# Mutating a nanobody against a bacterial PTS IIA component

The target was the IIA component of a bacterial PTS system, fructose subfamily.

Target sequence: MTVNLMDLMPMSLVKLDLKGCTREEVIEEMAEMICCEGFLGDRDAYVRDVMAREALGTTGVGMGIAIPHGKSSGVKKPCVAFGRKASGIEWGSLDGEPARLVFMIAVPAEGALDQHLKILQSLSRRLMDDPLREGLMRATSPSDAIALLCRED

Starting nanobody, numbered sequentially: QVQLVESGGGLVQAGGSLRLSCAASRRSFDILFMAWFRQAPGKEREFVAKITWVYGSTTYGDSVKGRFTISRDKGKNTVYLQMDSLKPEDTAVYYCAALVILDDTALGPIQYYWGQGTQVTVSS

Predicted starting complex, target first:
Amino acid sequence: MTVNLMDLMPMSLVKLDLKGCTREEVIEEMAEMICCEGFLGDRDAYVRDVMAREALGTTGVGMGIAIPHGKSSGVKKPCVAFGRKASGIEWGSLDGEPARLVFMIAVPAEGALDQHLKILQSLSRRLMDDPLREGLMRATSPSDAIALLCRED
Amino acid sequence: QVQLVESGGGLVQAGGSLRLSCAASRRSFDILFMAWFRQAPGKEREFVAKITWVYGSTTYGDSVKGRFTISRDKGKNTVYLQMDSLKPEDTAVYYCAALVILDDTALGPIQYYWGQGTQVTVSS
């Protein structure tokens, strides 16, 4: 069974013009977006848990991709947010590339481990596709980005 | 979890060639990509090349572009690094790395795994 990203990423969780200039600023910016859409019961707890996971090792995948994530009691409903910063954000990725496509995953603390793994696995595999990443860099609207992410799966 | 076994290192004259291999163990994991890094004495670890597993897309560090070629054999779970036109500056320990997704880990599902390294020495 393929994880369906459309069920977890409404258009309101897509921001094609991230303002943050650092990894921490971007994590906070995206967490605020997630909170404003009603997915978080405790934004500060969620940000803390994402930062704690990041401290264990970068979530920079390489190829311009970062996938900050955290299992947190501050999350009411699971979701994925997508942010783009064309100029790049230093994420400590081992290939030395800054992150330009950021997928932030929010997962409740209980009963969501399988969803978390499936979301991360599916997203990571699909983002290895050069045409998909190139299309996301060129997307002009949240609906265009979501259409690309849902194509072929 | 994942074990990476490198081979093919050695001593070669400048202008020569070497081919490195790295075989990954077959356990329950998805390989996202495999890569080569290198570290010369007193220097930081340097990215050399990577190849995505399913799609076969390649990326090279600027210092090796045009001289090195990365490839993979999915049936053997093996990545190769063909190193041509070698220079003394290429002398380093070369490390194989794999970025994988594991089904179940307490520390998170995305992990880099590293080989022990193989020495490449290029004499002038």

All structures and binding outcomes here were computed rather than measured.

Trial 1. The first mutations were Tyr55Gln in CDR2 and Tyr112Val in CDR3. Tyr55 lay against target Met128 and Asp129, and Tyr112 against target Leu94. After both changes, predicted affinity was lower, so the starting design remained the parent. Val112 still reached Leu94, but Gln55 only grazed Met128, suggesting that the broad ring at position 55 was missed.

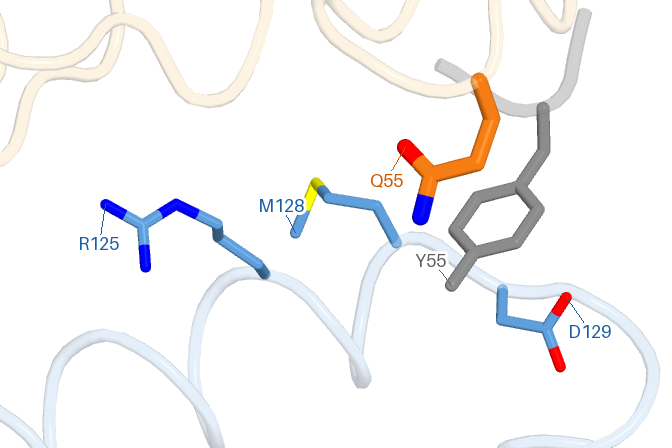
Tyr55Gln near target Met128 and Asp129, with the old side chain gray, the new one orange and target residues blue. These views use one predicted model apiece and draw its polar contacts as dashes; the description keeps to bonds found in a majority of the models.

Trial 2. Ile110Leu and Tyr112Ala both changed CDR3. Ile110 only brushed target Arg53, Leu120 and Ser124, while Tyr112 rested on target Leu94. The pair left the modelled interaction about the same and was not kept. Leu110 packed against target Thr59 and Val61 and hydrogen-bonded through its backbone to Arg53, and Ala112 still met Leu94. A gain may have offset a loss, or neither mattered much.

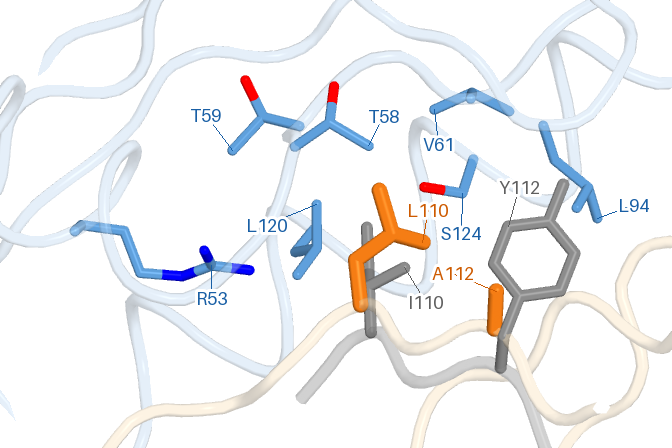
Ile110Leu and Tyr112Ala with target Arg53, Thr59, Val61 and Leu94.

Trial 3. Phe33Tyr in CDR1 was paired with Ile110Leu. Phe33 sat against target Val61 and Met63, and Ile110 made only glancing contacts. Once both were in the sequence, predicted affinity was higher, and this design became the parent. Tyr33 kept the Met63 contact and hydrogen-bonded to the Val61 backbone, presumably through its added hydroxyl. Leu110 bonded to target Arg53 again and packed against target Thr59 and His69. Either mutation could have contributed.

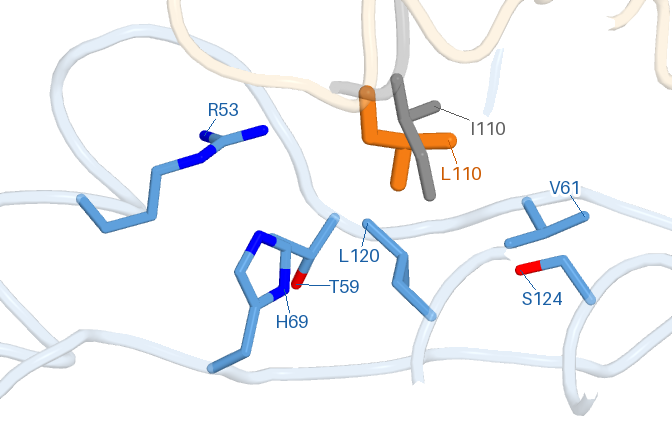
Ile110Leu with target Arg53, Thr59 and His69.

Trial 4. Tyr55Arg replaced the ring lying on target Met128 and Asp129, and Asp104Asn changed a CDR3 residue with no stable target contact. The prediction was that binding would be compromised if both were made, and the parent stayed. Arg55 formed a salt bridge with Asp129 but lost Met128, while Asn104 remained unengaged. The charge pair may have been a poor exchange for packing against methionine.

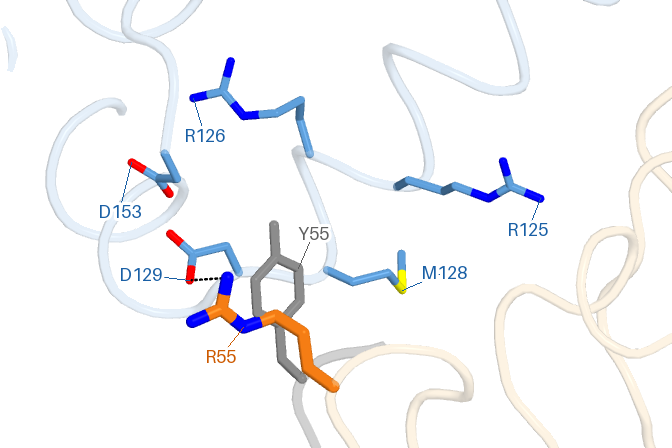
Tyr55Arg with target Met128 and Asp129.

Trial 5. Asp30Glu lengthened a CDR1 residue that hydrogen-bonded to target Gln121, and Pro109Asp replaced a CDR3 proline resting on target Leu120. For predicted binding, the pair was beneficial, and both were carried forward. Glu30 formed a salt bridge with target Arg125, while Asp109 formed one with target Arg53 and hydrogen-bonded to target His69. Matching acids to these arginines probably helped, though their shares could not be separated.

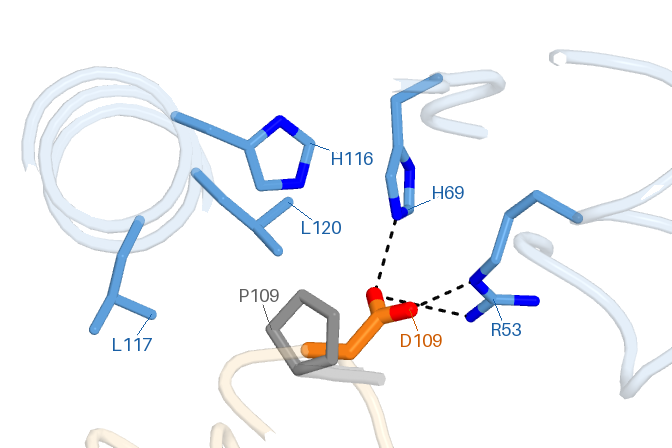
Pro109Asp with target Arg53, His69 and Leu120.

Trial 6. Ala106Pro and Leu107His altered neighboring CDR3 residues, neither in lasting contact with the target. After these mutations, computed affinity was about the same, and the parent was retained. Pro106 just brushed target Lys71 and His107 found no steady partner, so the loop apparently added little to the interface.

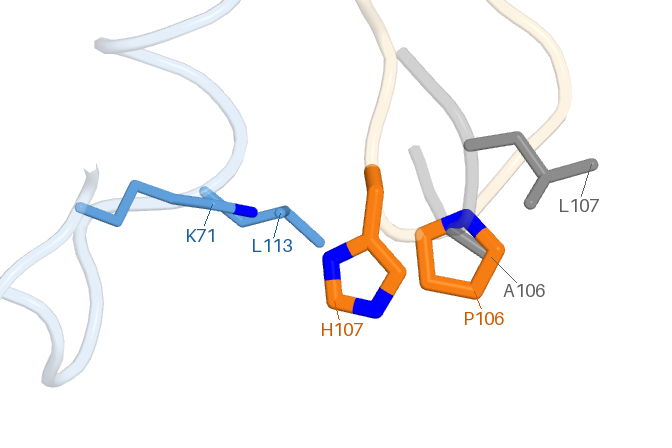
Ala106Pro and Leu107His with target Lys71 and Leu113.

Trial 7. Ser57Thr in CDR2 came with Tyr112Ser. Ser57 hydrogen-bonded to target Asp130, while Tyr112 packed against target Thr58 and Leu94 and bonded to the backbone of target Gly60 and Val61. The pair left the predicted interaction essentially alone and was dropped. Thr57 hardly reached Asp130, and Ser112 kept only Leu94. The lost hydrogen bonds were perhaps dispensable, or balanced by new packing of binder Tyr33 and Ala97 against Leu94.

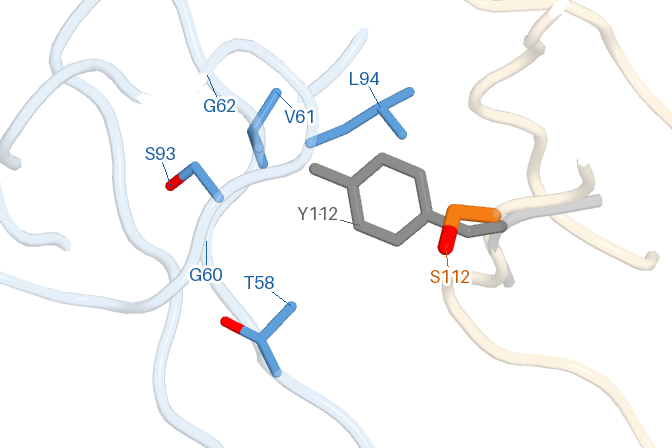
Tyr112Ser with target Thr58, Gly60, Val61 and Leu94.

Trial 8. Thr52Tyr and Ser57Tyr put two rings into CDR2, where Thr52 touched target Met128 and Ser57 bonded to target Asp130. With both in the sequence, expected affinity was far lower, and neither was kept. Tyr52 traded Met128 for target Met63, and Tyr57 lay against target Asp129 and Asp130, hydrogen-bonding to the former. These contacts did not explain so large a drop, although crowding was a possibility.

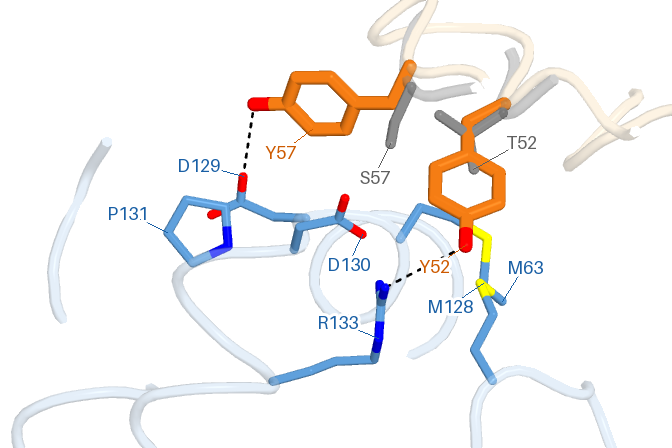
Thr52Tyr and Ser57Tyr with target Met63, Met128, Asp129 and Asp130.

Trial 9. Ala106Pro and Leu107His returned, joined by Tyr113Gln. None of the three original CDR3 residues held a steady target contact. Binding was predicted to improve if all three were made, and they entered the parent. Pro106 and His107 skimmed target Lys71 and Leu113, Gln113 had no stable partner, and binder Glu30 gained a hydrogen bond to target Gln121. Only Tyr113Gln distinguished this design from trial 6, so it made the difference in this setting, perhaps indirectly through loop shape.

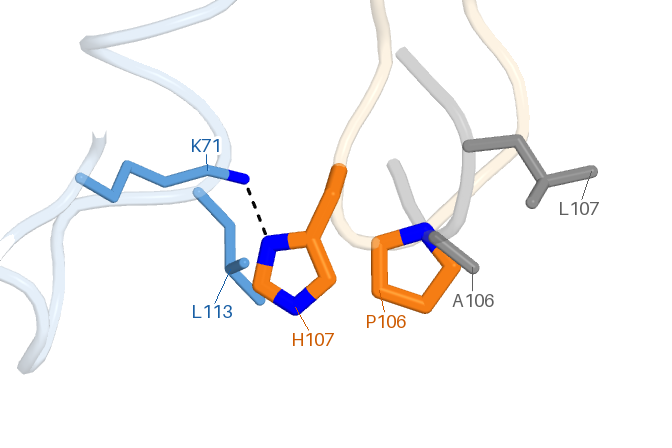
Ala106Pro and Leu107His beside target Lys71 and Leu113.

Trial 10. Tyr33Leu was combined with Gly108Ala in CDR3. Tyr33 packed against target Val61 and Met63 and bonded to the Val61 backbone, while Gly108 grazed target His116, Leu117 and Leu120. For modelled binding, the combination was harmful, and it was discarded. Ala108 settled against Leu117, but Leu33 retained only Met63. Leucine has neither a ring nor a hydroxyl, so losing Val61 was the likelier cost.

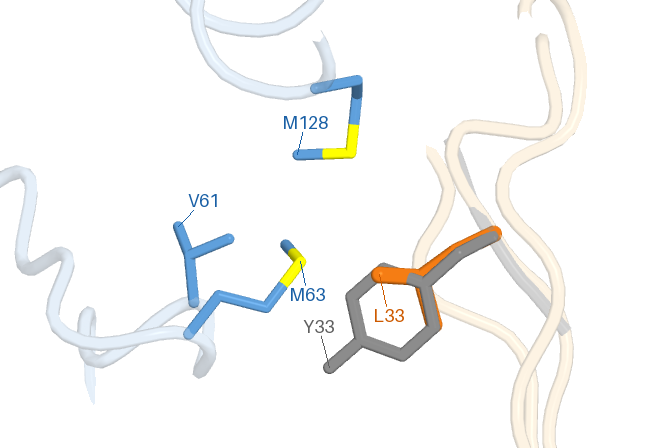
Tyr33Leu with target Val61 and Met63.

Trial 11. Thr52Ile changed a residue touching target Met128, and Tyr112Gly removed the side chain that met target Thr58, Gly60, Val61 and Leu94. After the two mutations, predicted affinity was higher, giving a new parent. Ile52 spanned target Met63 and Met128, a natural hydrophobic match, while Gly112 scarcely reached Leu94. The backbones of binder Pro106 and His107 gained hydrogen bonds to target Leu117 and His116, respectively. Better methionine packing, a resettled CDR3, or both could have been responsible.

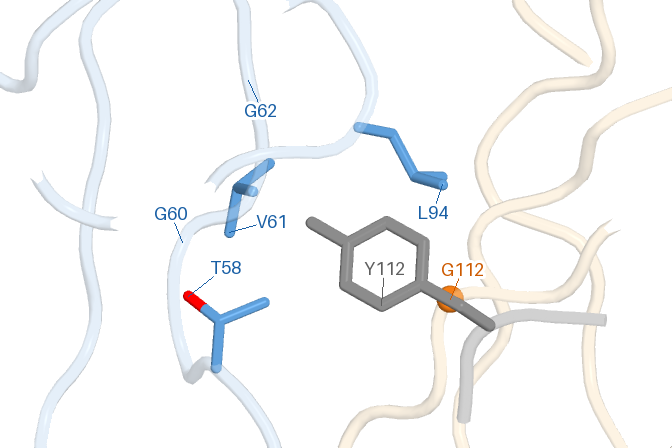
Tyr112Gly with target Thr58, Gly60, Val61 and Leu94.

Trial 12. Tyr33Val and Tyr55Leu replaced the rings lying against target Val61 and Met63 and against target Met128 and Asp129, respectively. Together they weakened the computed interaction, and the parent stood. Val33 touched Met128 instead of its former partners, and Leu55 made only faint contact with Met128. The smaller aliphatic side chains probably could not cover the same surfaces or replace the hydrogen bond to Val61.

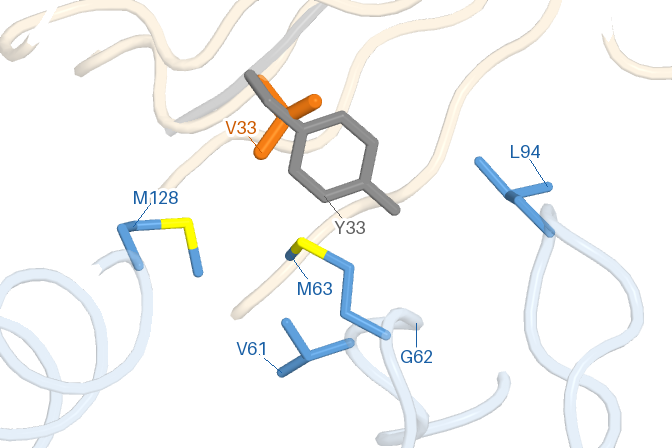
Tyr33Val with target Val61, Met63 and Met128.

Trial 13. Tyr33Phe was tried with Pro106Val. Tyr33 bonded to the backbone of target Val61, while Pro106 rested on target Asp114 and shared a backbone hydrogen bond with target Leu117. Once both were present, predicted affinity was much lower, and the design was set aside. Phe33 packed against target Met63 and Leu94 without the Val61 bond, Val106 lost steady contact, and binder His107 lost its backbone bond to target His116. Removing the hydroxyl and the loop-stiffening proline may have loosened two anchors at once.

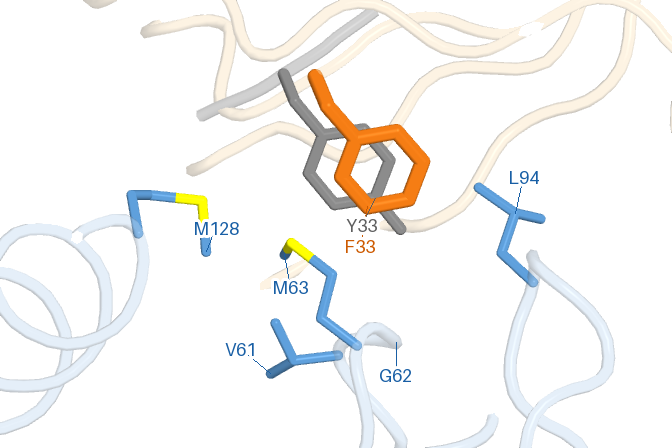
Tyr33Phe with target Val61, Met63 and Leu94.

Trial 14. Leu32Phe in CDR1 accompanied Tyr55Leu. Leu32 sat against target Ser124 and Met128, and Tyr55 against target Met128 and Asp129. Making both was predicted to compromise binding severely, so the parent was unchanged. Phe32 added contact with target Arg125, but Leu55 again only skimmed Met128, and binder Asp103 and Pro106 lost contacts with target Leu117. The bulkier Phe32 may have shifted the binder, compounding the loss of Tyr55.

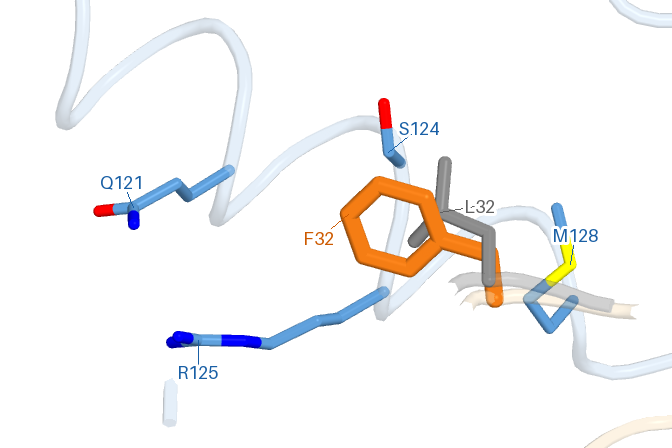
Leu32Phe with target Ser124, Arg125 and Met128.

Trial 15. Lys50Thr in CDR2, Tyr55Arg and Leu110Tyr were made together. Lys50 touched target Met63, Tyr55 covered target Met128 and Asp129, and Leu110 nestled among target Ile67, His69 and Leu120 while bonding to target Arg53. For predicted binding, the set was harmful and was not adopted. Thr50 lost contact. Arg55 formed salt bridges with target Asp129 and Asp153, but left Met128 and approached the like-charged target Arg126. Tyr110 added packing and a hydrogen bond to target Ser124 but lost the Arg53 bond. The losses apparently outweighed the gains, with no single mutation clearly responsible.

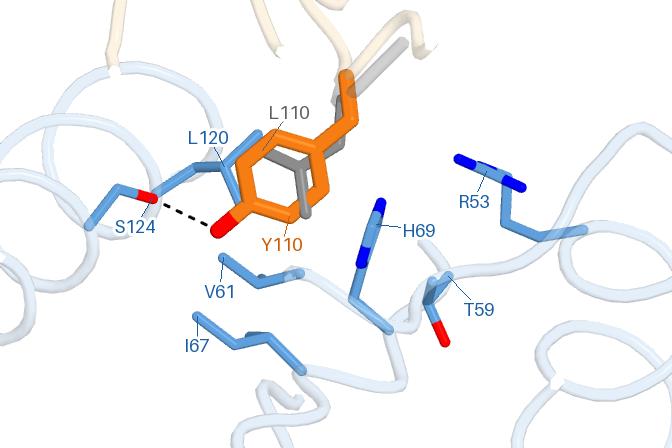
Leu110Tyr with target Arg53, Ile67, His69, Leu120 and Ser124.

The best design came from trial 11 and was predicted to bind far better than the start, with a confidently modelled interface. It carried Asp30Glu, Phe33Tyr, Thr52Ile, Ala106Pro, Leu107His, Pro109Asp, Ile110Leu, Tyr112Gly and Tyr113Gln.

Final sequence: QVQLVESGGGLVQAGGSLRLSCAASRRSFEILYMAWFRQAPGKEREFVAKIIWVYGSTTYGDSVKGRFTISRDKGKNTVYLQMDSLKPEDTAVYYCAALVILDDTPHGDLQGQWGQGTQVTVSS

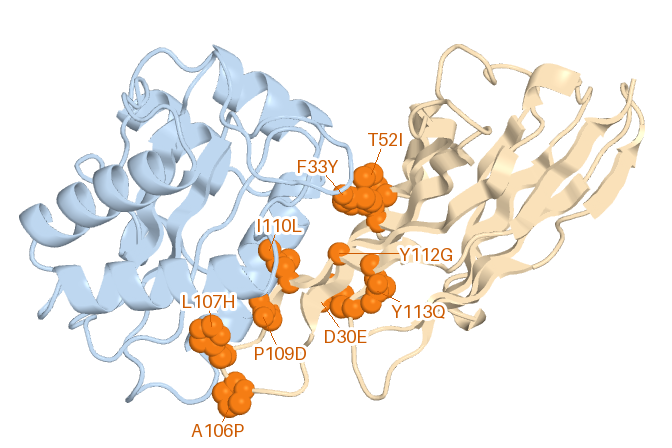
The final complex, with the target pale blue, the binder pale orange and side chains that differ from the start as orange spheres.

The predictions favored a binder that covered the target's hydrophobic Val61, Met63 and Met128, using leucine at 32, isoleucine at 52 and tyrosines at 33 and 55, with Tyr33 also bonding to the target backbone. They favored acids at binder positions 30 and 109, facing target Arg125 and Arg53, and leucine at 110 against target Ile67, His69 and Leu120. Binder Pro106 and His107 engaged the target around His116 and Leu117 once Gln113 and Gly112 were present, and position 112 needed no large side chain.

They disfavored designs that replaced binder Tyr33 or Tyr55, even for a salt bridge at 55, and designs with added aromatic bulk at 32, at 52 and 57, or at 110. Because mutations came in groups, these preferences were firmer for the combinations than for any single residue.